User: The target is a DUF2624 domain-containing protein from Caldibacillus debilis, possibly just one domain of it. The site is mostly helical, with a hydrophobic patch bordered by charged residues. The binder is an antibody Fv, numbered sequentially along each chain.

Target: MGFLENLIQMKLKTATGKDVMKISRAFELGINEAAAEKIAAYLRKNPVNILNHSDRLKLVKEISRIAGEQPAKKIYRILSELTR

Starting Fv: VH: DVQLQESGPSLVKPSQTLSLTCSVTGDSDADDVWSWIRKFPGNRLEYMGYVITEDNYGYNPSLKSRISITRDTSKNQYYLDLNSVTTEDTATYYCANTYQMYWGQGTLVTVSA VL: DIVLTQSPATLSVTPGNSVSLSCRASQSVKKWLHWYQQKSHESPRLLIKFASYLNSGIPSRFSGSGSGTDFTLSINSVETEDFGMYFCQQTGSFPPTFGGGTKLEIK

The predicted pose of the binder on its target:
């Protein structure tokens, strides 16, 4: 696992709605504050290993349910690129 | 969002310890990983290390045991100590956050007898 | 340590023209490559993160591409405010390392 990749993995365990909003703005995902907090709560309750394809699919499915298909597709692409 | 300001002496004598402070203001400071980076004359950049907690930090092997990076969360400050400096440690020193990749304005430190 | 080699070292351009700057890594850094601009007496300013993602507040004339070992920063229609130094940085391996820079100057 790469240096920054490992730091990001550690951050997911303590994610907040603020953290998700920062990511949404950085990648222009269009996620609103309410959705961001729900995504953050999911990340804190459900350990996600972004190197694990099954975990990525589960996360993306949950993002789709919370924030819609477009943000979920963008996140899936980003995670696939960063983990290759 | 976050503002970073380096402070400390601008002149240090060889063999002394260089001590710098990074003062962080703005939004959240507990959410990031704080780094020190230096730029030598001639535009070469070197990553020095980072701190998360007292038990979670990392240093560039090029600096061996000369470097210590610590934090004081009550003051929202981060510190660089570089021991046994020589003239080759003359550089502009920056603190930076890791996740947002923001840098402070930098402070020039000259090591001279 | 991963060595990042930037080319050219200096690039002279007339405002309005487009340019591309190269950064090559000694081994794969995947997408963990970032681009900074640094003007005289200023701190580095993040332009592009993760090879291709434009940082907030950066003009759309800047773009990045590449993965693995070969990366490009492109500036469409260079403006006078764009002159300065450009550095690539990898965060795929510890310690992070920087390229030697490309100086963009007026022709």
């Amino acid at each position: 696992m790469g240096f920054l990749e490992n730091l990001i993995q550690m951050k997911l365990k303590t994610a907040t709605g603020k953290d998700v909003m920062k990511i949404s703005r950085a990648f222009e995902l269009g996620i609103n504050e309410a959705a961001a907090e729900k995504i953050a709560a999911y990340l804190r309750k459900n350990p996600v290993n972004i190197l694990n394809h099954s975990d990525r699919l589960k996360l993306v499915k949950e993002i789709s349910r919370i924030a819609g298909e477009q943000p979920a597709k963008k996140i899936y692409r980003i995670l696939s690129e960063l983990t290759r | 969002d976050v503002q970073l300001q380096e402070s400390g002496p601008s002149l240090v004598k060889p063999s002394q310890t260089l001590s710098l402070t990074c003062s962080v203001t703005g939004d959240s400071d507990a959410d990031d990983v704080w780094s020190w980076i230096r730029k030598f004359p001639g535009n070469r950049l070197e990553y020095m290390g980072y701190v998360i907690t007292e038990d979670n930090y990392g240093y560039n092997p090029s600096l061996k045991s000369r470097i210590s990076i610590t934090r004081d969360t009550s003051k929202n400050q981060y510190y660089l100590d570089l021991n046994s400096v020589t003239t080759e440690d003359t550089a502009t020193y920056y603190c930076a956050n890791t996740y947002q990749m923001y840098w402070g304005q930098g402070t020039l430190v000259t090591v001279s007898a | 340590d991963i060595v990042l080699t930037q080319s050219p070292a200096t690039l002279s351009v007339t405002p309005g023209n487009s340019v591309s700057l190269s950064c090559r890594a000694s081994q794969s850094v995947k997408k963990w490559l970032h681009w900074y601009q640094q003007k005289s007496h200023e701190s580095p300013r993040l332009l592009i993160k993760f090879a291709s993602y434009l940082n907030s507040g950066i003009p759309s004339r800047f773009s990045g591409s590449g993965s693995g070992t070969d990366f490009t920063l492109s500036i469409n229609s260079v403006e006078t405010e764009d002159f300065g130094m450009y550095f690539c940085q990898q965060t795929g391996s510890f310690p992070p390392t920087f390229g030697g820079g490309t100086k963009l100057e007026i022709k």

How does it sit on the target?

Reply: All structures and binding changes here are computed predictions, and none has been checked by measurement. Heavy-chain Tyr50 and light-chain Phe94 and Pro96 surround target Phe3. Light-chain Trp32 and Phe50 cover target Leu4 and Leu82, while heavy-chain Tyr99 lies against target Leu7, Ile8 and Lys11. Heavy-chain Asp27 and Asp31 pair with target Lys18 and Lys11. Each variant is compared with the parent, the best design up to that point.

User: What happens with heavy-chain D27W plus light-chain K30W, W32N and G92Y?

Reply: A large loss is predicted, and the model cannot place the antibody reliably. The mutations remove the acid paired with target Lys18 and the ring covering target Leu4, Glu5, Ile8 and Leu82. Either could matter, but their effects cannot be separated.

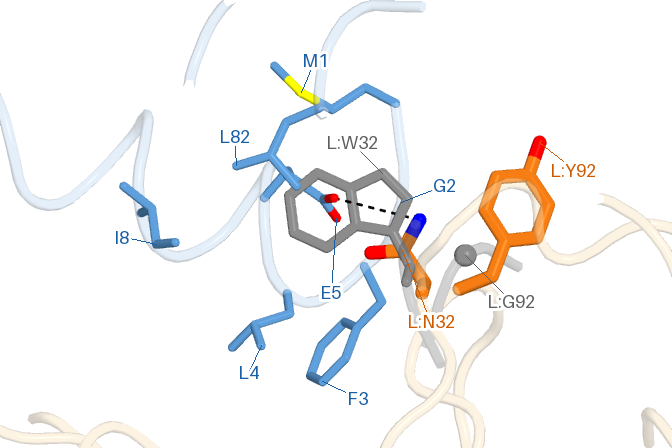
Light-chain W32N and G92Y near target Phe3, Leu4 and Glu5, with old side chains gray, new ones orange and target residues blue. Dashes in these pictures mark polar contacts in a single prediction; the discussion ignores those that don't recur across predictions.

User: And light-chain K30R, in CDR-L1?

Reply: It is expected to enhance affinity, and this variant becomes the parent. The lysine rests against target Arg84, another positive residue, whereas the arginine forms a salt bridge with target Glu5. Its longer reach and broad guanidinium group probably help it find that acid.

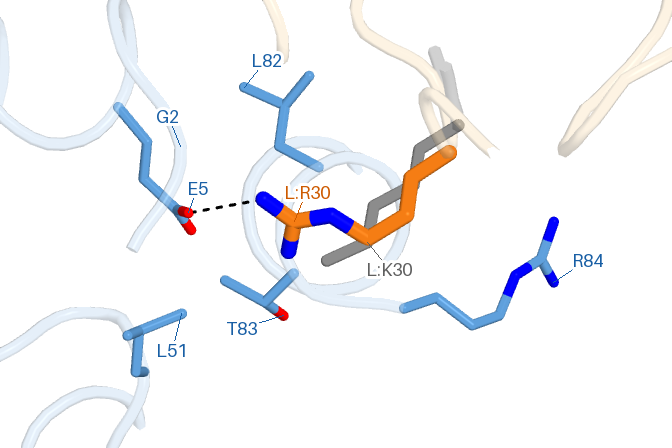
Light-chain K30R with target Glu5, Leu82 and Arg84.

User: What about heavy-chain D27E and D31G with light-chain W32K and Y53R?

Reply: This variant is much less likely to bind, by the model, and has no dependable placement. Light-chain Trp32 covers target Leu4 and Ile8, and Tyr53 covers target Phe27 and Ile78. Putting charges against those nonpolar surfaces is a plausible cause, though the heavy-chain mutations may contribute.

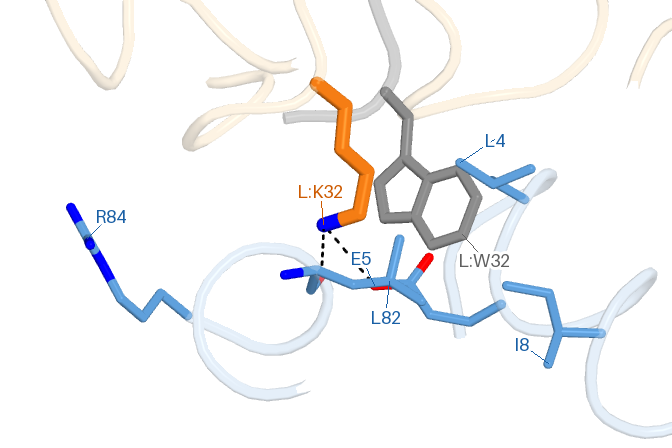
Light-chain W32K with target Leu4, Glu5 and Ile8.

User: How does light-chain R30Q fare?

Reply: It is expected to be a far weaker binder. Glutamine makes a hydrogen bond to the backbone of target Arg84 but gives up the salt bridge to target Glu5. A neutral polar group seems a poor substitute for positive charge here.

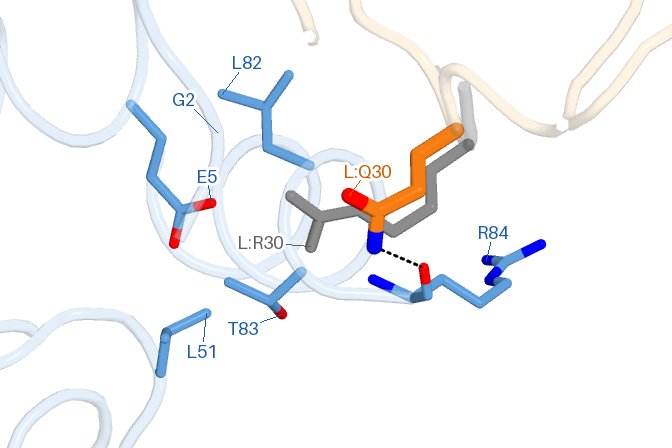
Light-chain R30Q with target Glu5, Thr83 and Arg84.

User: What does heavy-chain Y50W do in CDR-H2?

Reply: It is predicted to be harmless, with no clear benefit, so tyrosine stays. The larger ring keeps the contact with target Phe3 and extends to Leu7, and a few contacts appear elsewhere. Tyrosine apparently supplies enough aromatic surface already.

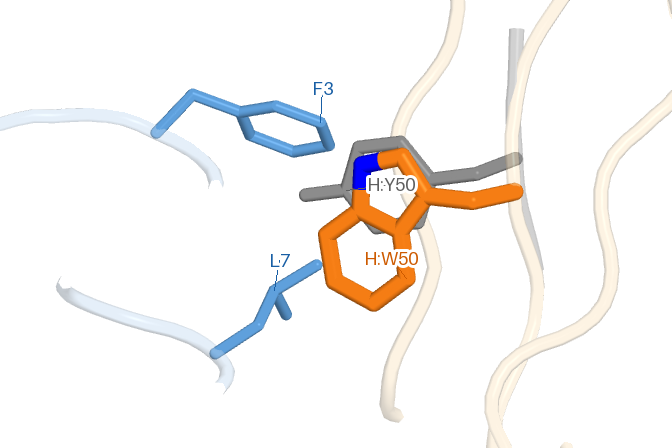
Heavy-chain Y50W with target Phe3 and Leu7.

User: And heavy-chain Q100E, in CDR-H3?

Reply: This is a predicted gain and is carried forward. Glutamine only grazes target Lys22, while glutamate lies against it and forms a salt bridge. The two side chains are nearly the same shape, which points to the charge as the cause. Light-chain Lys49 also gains contact with target Phe27.

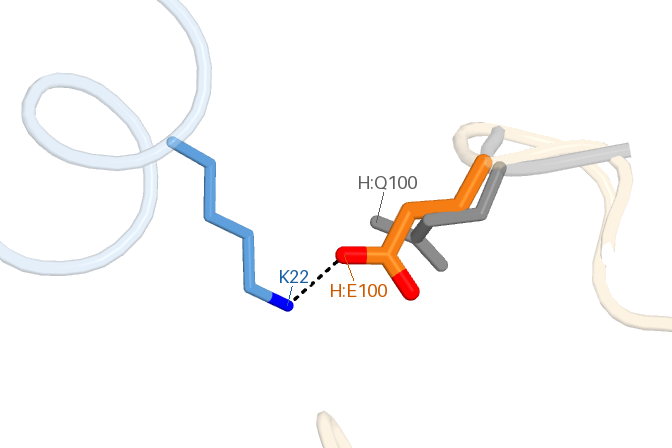
Heavy-chain Q100E with target Lys22.

User: Suppose heavy-chain D29T and E100Q come with light-chain R30K and G92N?

Reply: Together they are expected to reduce affinity. Three salt bridges disappear: heavy-chain Asp29 to target Lys11, heavy-chain Glu100 to target Lys22, and light-chain Arg30 to target Glu5. Light-chain Asn92 preserves the backbone hydrogen bond with target Phe3. The lost charge pairs are the likely cost, in unknown shares.

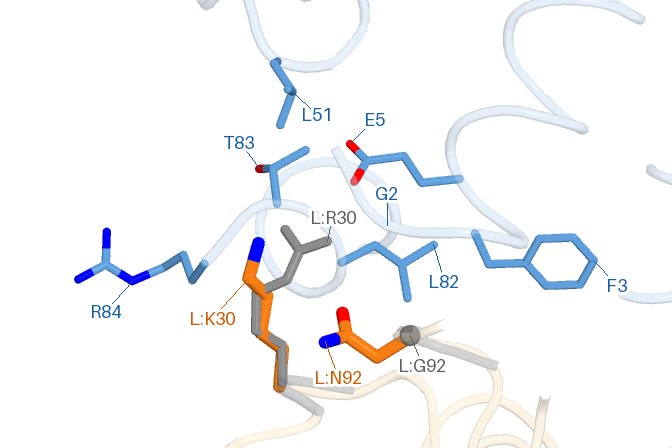
Light-chain R30K and G92N with target Phe3, Glu5 and Arg84.

User: What does heavy-chain Y50W do now that the parent carries heavy-chain Glu100?

Reply: Predicted affinity is again about unchanged, and the mutation is left out. Tryptophan adds target Leu7 to the Phe3 contact as before, and heavy-chain Tyr99 reaches target Leu4. More contact does not necessarily mean stronger predicted binding.

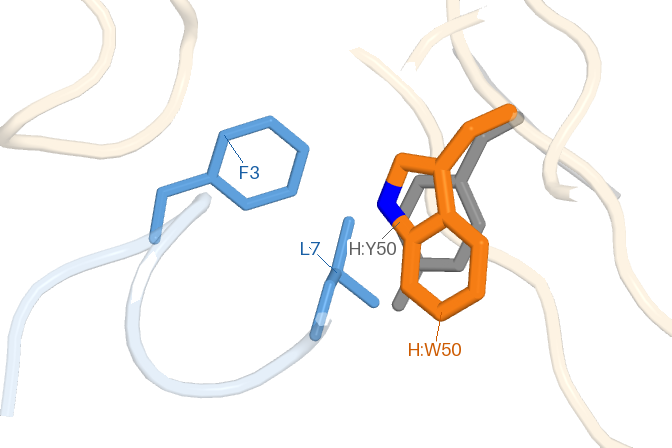
Heavy-chain Y50W beside target Phe3 and Leu7.

User: How about heavy-chain Y50N, I52G and T98Y with light-chain F94M?

Reply: The set is predicted to be very harmful. Heavy-chain Asn50 only brushes target Phe3, and Gly52 loses isoleucine's slight contact with target Leu7 and Met10. Heavy-chain Tyr98 and Tyr47 now meet Phe3, as does light-chain Met94. However, heavy-chain Tyr99 stops lying against Leu7, and light-chain Gly92 loses its backbone bond to Phe3. Rebuilding this pocket seems to disturb the neighboring contacts.

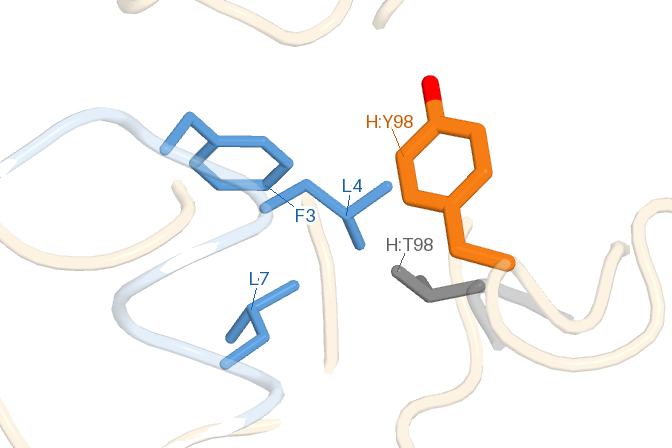
Heavy-chain T98Y with target Phe3, Leu4 and Leu7.

User: And light-chain W32H alone?

Reply: The model makes it far less likely to bind. Histidine touches and hydrogen-bonds to target Glu5 but loses tryptophan's contacts with target Leu4 and Ile8. The small polar ring probably leaves too much hydrophobic surface uncovered for one hydrogen bond to compensate.

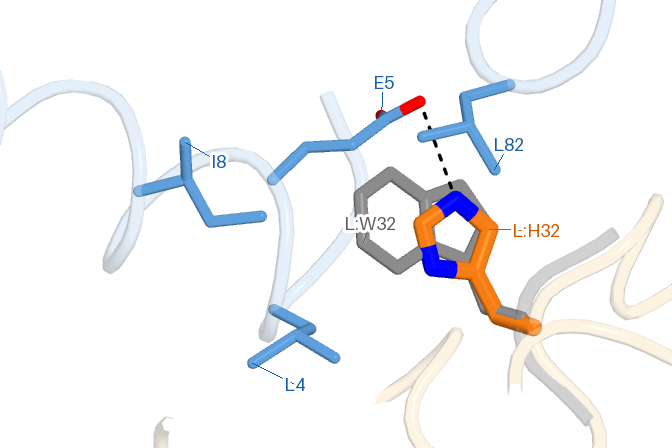
Light-chain W32H with target Leu4, Glu5 and Ile8.

User: What about light-chain W32F, N55Q, G92F and S93H?

Reply: This variant is expected to be a stronger binder, and all four mutations enter the parent. In the light chain, Phe32 holds target Leu4 and Glu5, though not Ile8. Phe92 keeps the backbone bond to target Phe3 and adds contact with Gly2. Gln55 has no lasting contact, and His93, like serine, only skims Phe3.

Light-chain Arg30, Lys31 and Lys49 also gain contacts with target Thr83, Glu81 and the Ala26 backbone, respectively. The two phenylalanines may improve the fit, but no single mutation can be credited.

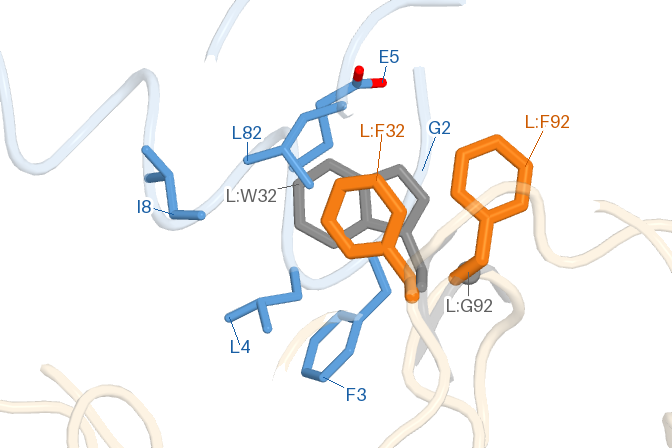
Light-chain W32F and G92F with target Gly2, Phe3, Leu4 and Glu5.

User: What does light-chain F50N do in CDR-L2?

Reply: It brings a large predicted loss, with no trustworthy arrangement of the complex. Phenylalanine touches target Leu4, Phe27 and Leu82, joining hydrophobic residues far apart in the sequence. A short, polar asparagine presumably cannot fill that space.

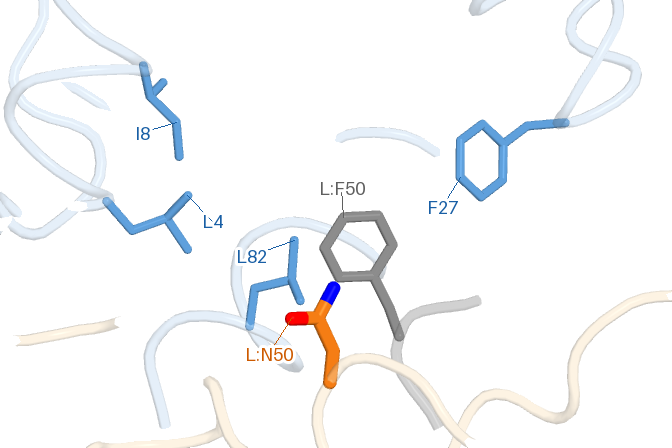
Light-chain F50N with target Leu4, Phe27 and Leu82.

User: And light-chain R30K on the current parent?

Reply: It is predicted to be roughly neutral, so arginine stays. Lysine returns to target Arg84, giving up the Glu5 salt bridge, the Leu82 backbone bond and the Thr83 contact. Light-chain Lys49 also loses its bond to target Ala26. The contacts do not explain why this costs so little. Arginine's earlier advantage seems to depend on its surroundings, and lysine, unlike glutamine, keeps the positive charge.

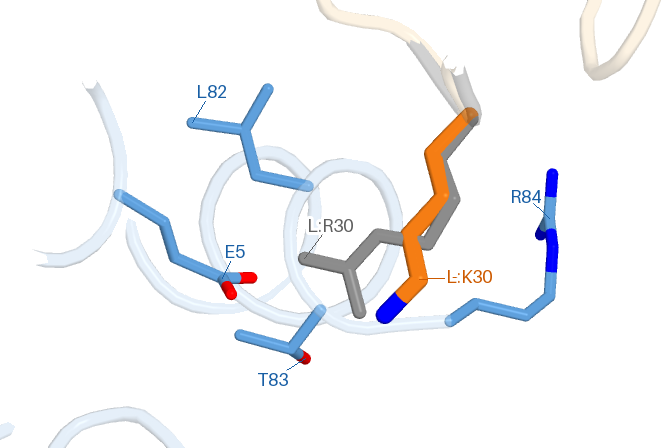
Light-chain R30K with target Glu5, Leu82, Thr83 and Arg84.

User: How does heavy-chain D27N fare in CDR-H1?

Reply: Little change in affinity is expected, and aspartate is retained. The salt bridge to target Lys18 becomes a hydrogen bond. A neutral polar partner appears sufficient for this lysine.

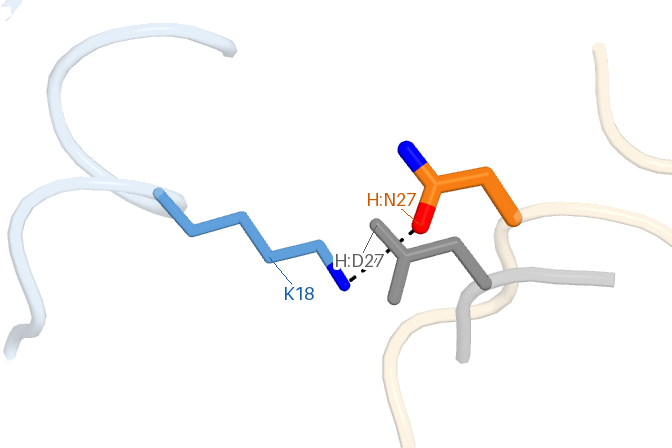
Heavy-chain D27N with target Lys18.

User: And light-chain P96L, in CDR-L3?

Reply: It is predicted to be harmless but no improvement, so proline remains. Both side chains sit against target Phe3, suggesting that nonpolar contact matters more here than proline's rigid ring.

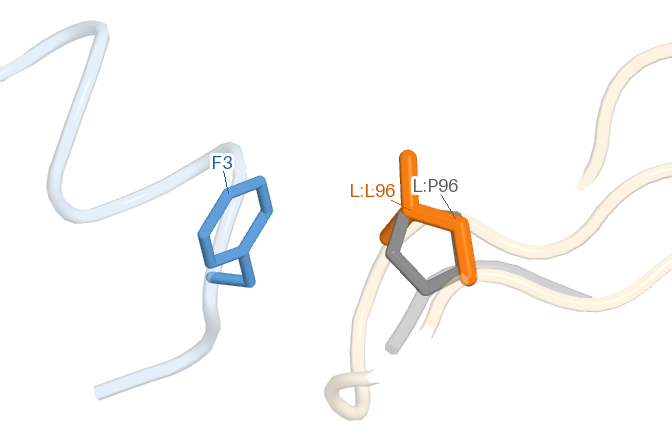
Light-chain P96L with target Phe3.

User: What happens with heavy-chain E100G and light-chain F32G, F92W and H93Q?

Reply: They are expected to reduce affinity sharply. The glycines give up the salt bridge to target Lys22 and the cover over target Leu4 and Glu5. Light-chain Trp92 spreads across target Met1, Gly2 and Glu5, while Gln93 makes no stable contact. Elsewhere, light-chain Arg30 loses its Glu5 bridge and heavy-chain Val33 leaves target Leu7. The added tryptophan surface apparently cannot offset these losses.

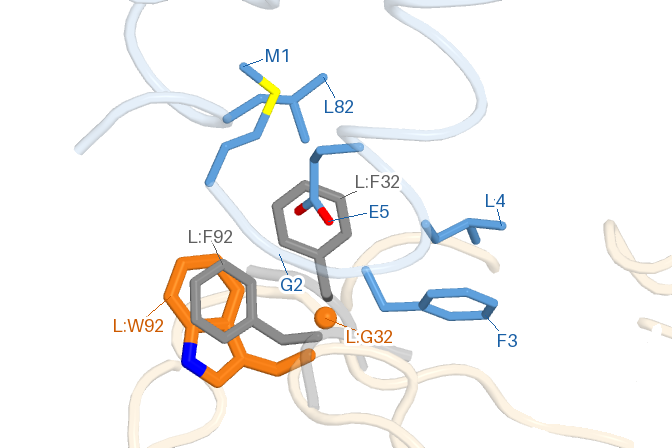
Light-chain F92W and F32G with target Met1, Gly2, Leu4 and Glu5.

User: What about heavy-chain D27W and D31T with light-chain R30Y and F32R?

Reply: A much weaker binder is expected, and the model finds no convincing placement. The mutated heavy-chain residues are the partners of target Lys18 and Thr14. In the light chain, position 30 loses its charge and position 32 puts one beside target Leu4. Those two changes look suspect given the earlier single mutations, but neither is isolated here.

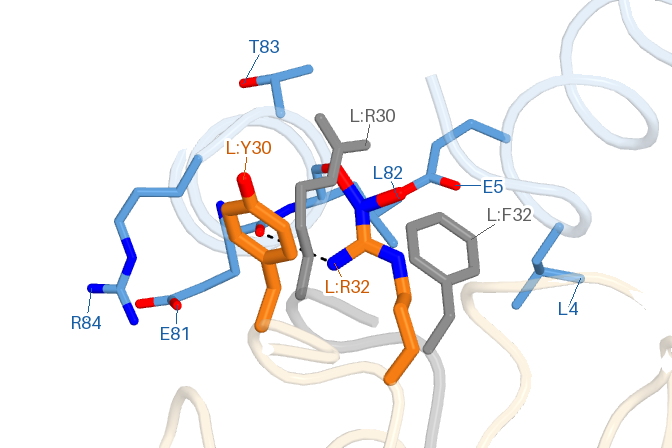
Light-chain F32R and R30Y with target Leu4, Glu5 and Leu82.

User: And light-chain F94Y?

Reply: The model rates it about as likely to bind as the parent, which is kept. Either ring rests against target Phe3, and the added hydroxyl gains no evident partner.

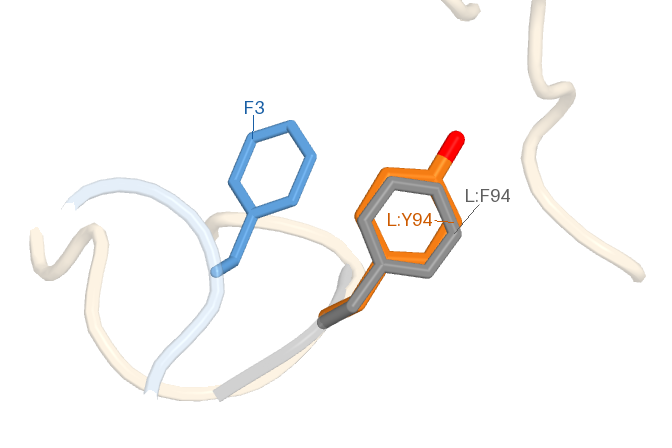
Light-chain F94Y with target Phe3.

User: Which design is best overall?

Reply: It is the one carrying heavy-chain Q100E and light-chain K30R, W32F, N55Q, G92F and S93H. It is expected to be a far stronger binder than the starting Fv, and its interface is modelled with confidence.

Final Fv: VH: DVQLQESGPSLVKPSQTLSLTCSVTGDSDADDVWSWIRKFPGNRLEYMGYVITEDNYGYNPSLKSRISITRDTSKNQYYLDLNSVTTEDTATYYCANTYEMYWGQGTLVTVSA VL: DIVLTQSPATLSVTPGNSVSLSCRASQSVRKFLHWYQQKSHESPRLLIKFASYLQSGIPSRFSGSGSGTDFTLSINSVETEDFGMYFCQQTFHFPPTFGGGTKLEIK

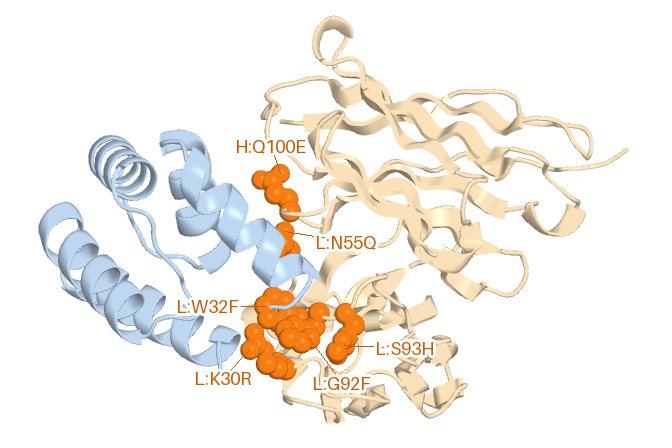
The whole final complex, with the target pale blue, the binder pale orange and side chains that differ from the start as orange spheres.

User: What does this target want from a binder?

Reply: The predictions favor hydrophobic rings over its nonpolar patch: phenylalanine at light-chain 50 against target Leu4, Phe27 and Leu82, and phenylalanine or tryptophan at light-chain 32 against Leu4. Around target Phe3 they allow some freedom, with tyrosine or tryptophan at heavy-chain 50, phenylalanine or tyrosine at light-chain 94, and proline or leucine at light-chain 96. Heavy-chain Tyr99 and the backbone hydrogen bonds from light-chain 91 and 92 complete the modelled core, though their worth is not tested separately.

At the edges, the predictions favor an acid at heavy-chain 100 for target Lys22 and a positive residue at light-chain 30 near target Glu5, with arginine matching or beating lysine. Target Lys18 accepts either aspartate or asparagine at heavy-chain 27.

They argue against small or polar replacements at light-chain 32 and 50, removing the charge at light-chain 30, and rebuilding several sides of the Phe3 pocket at once.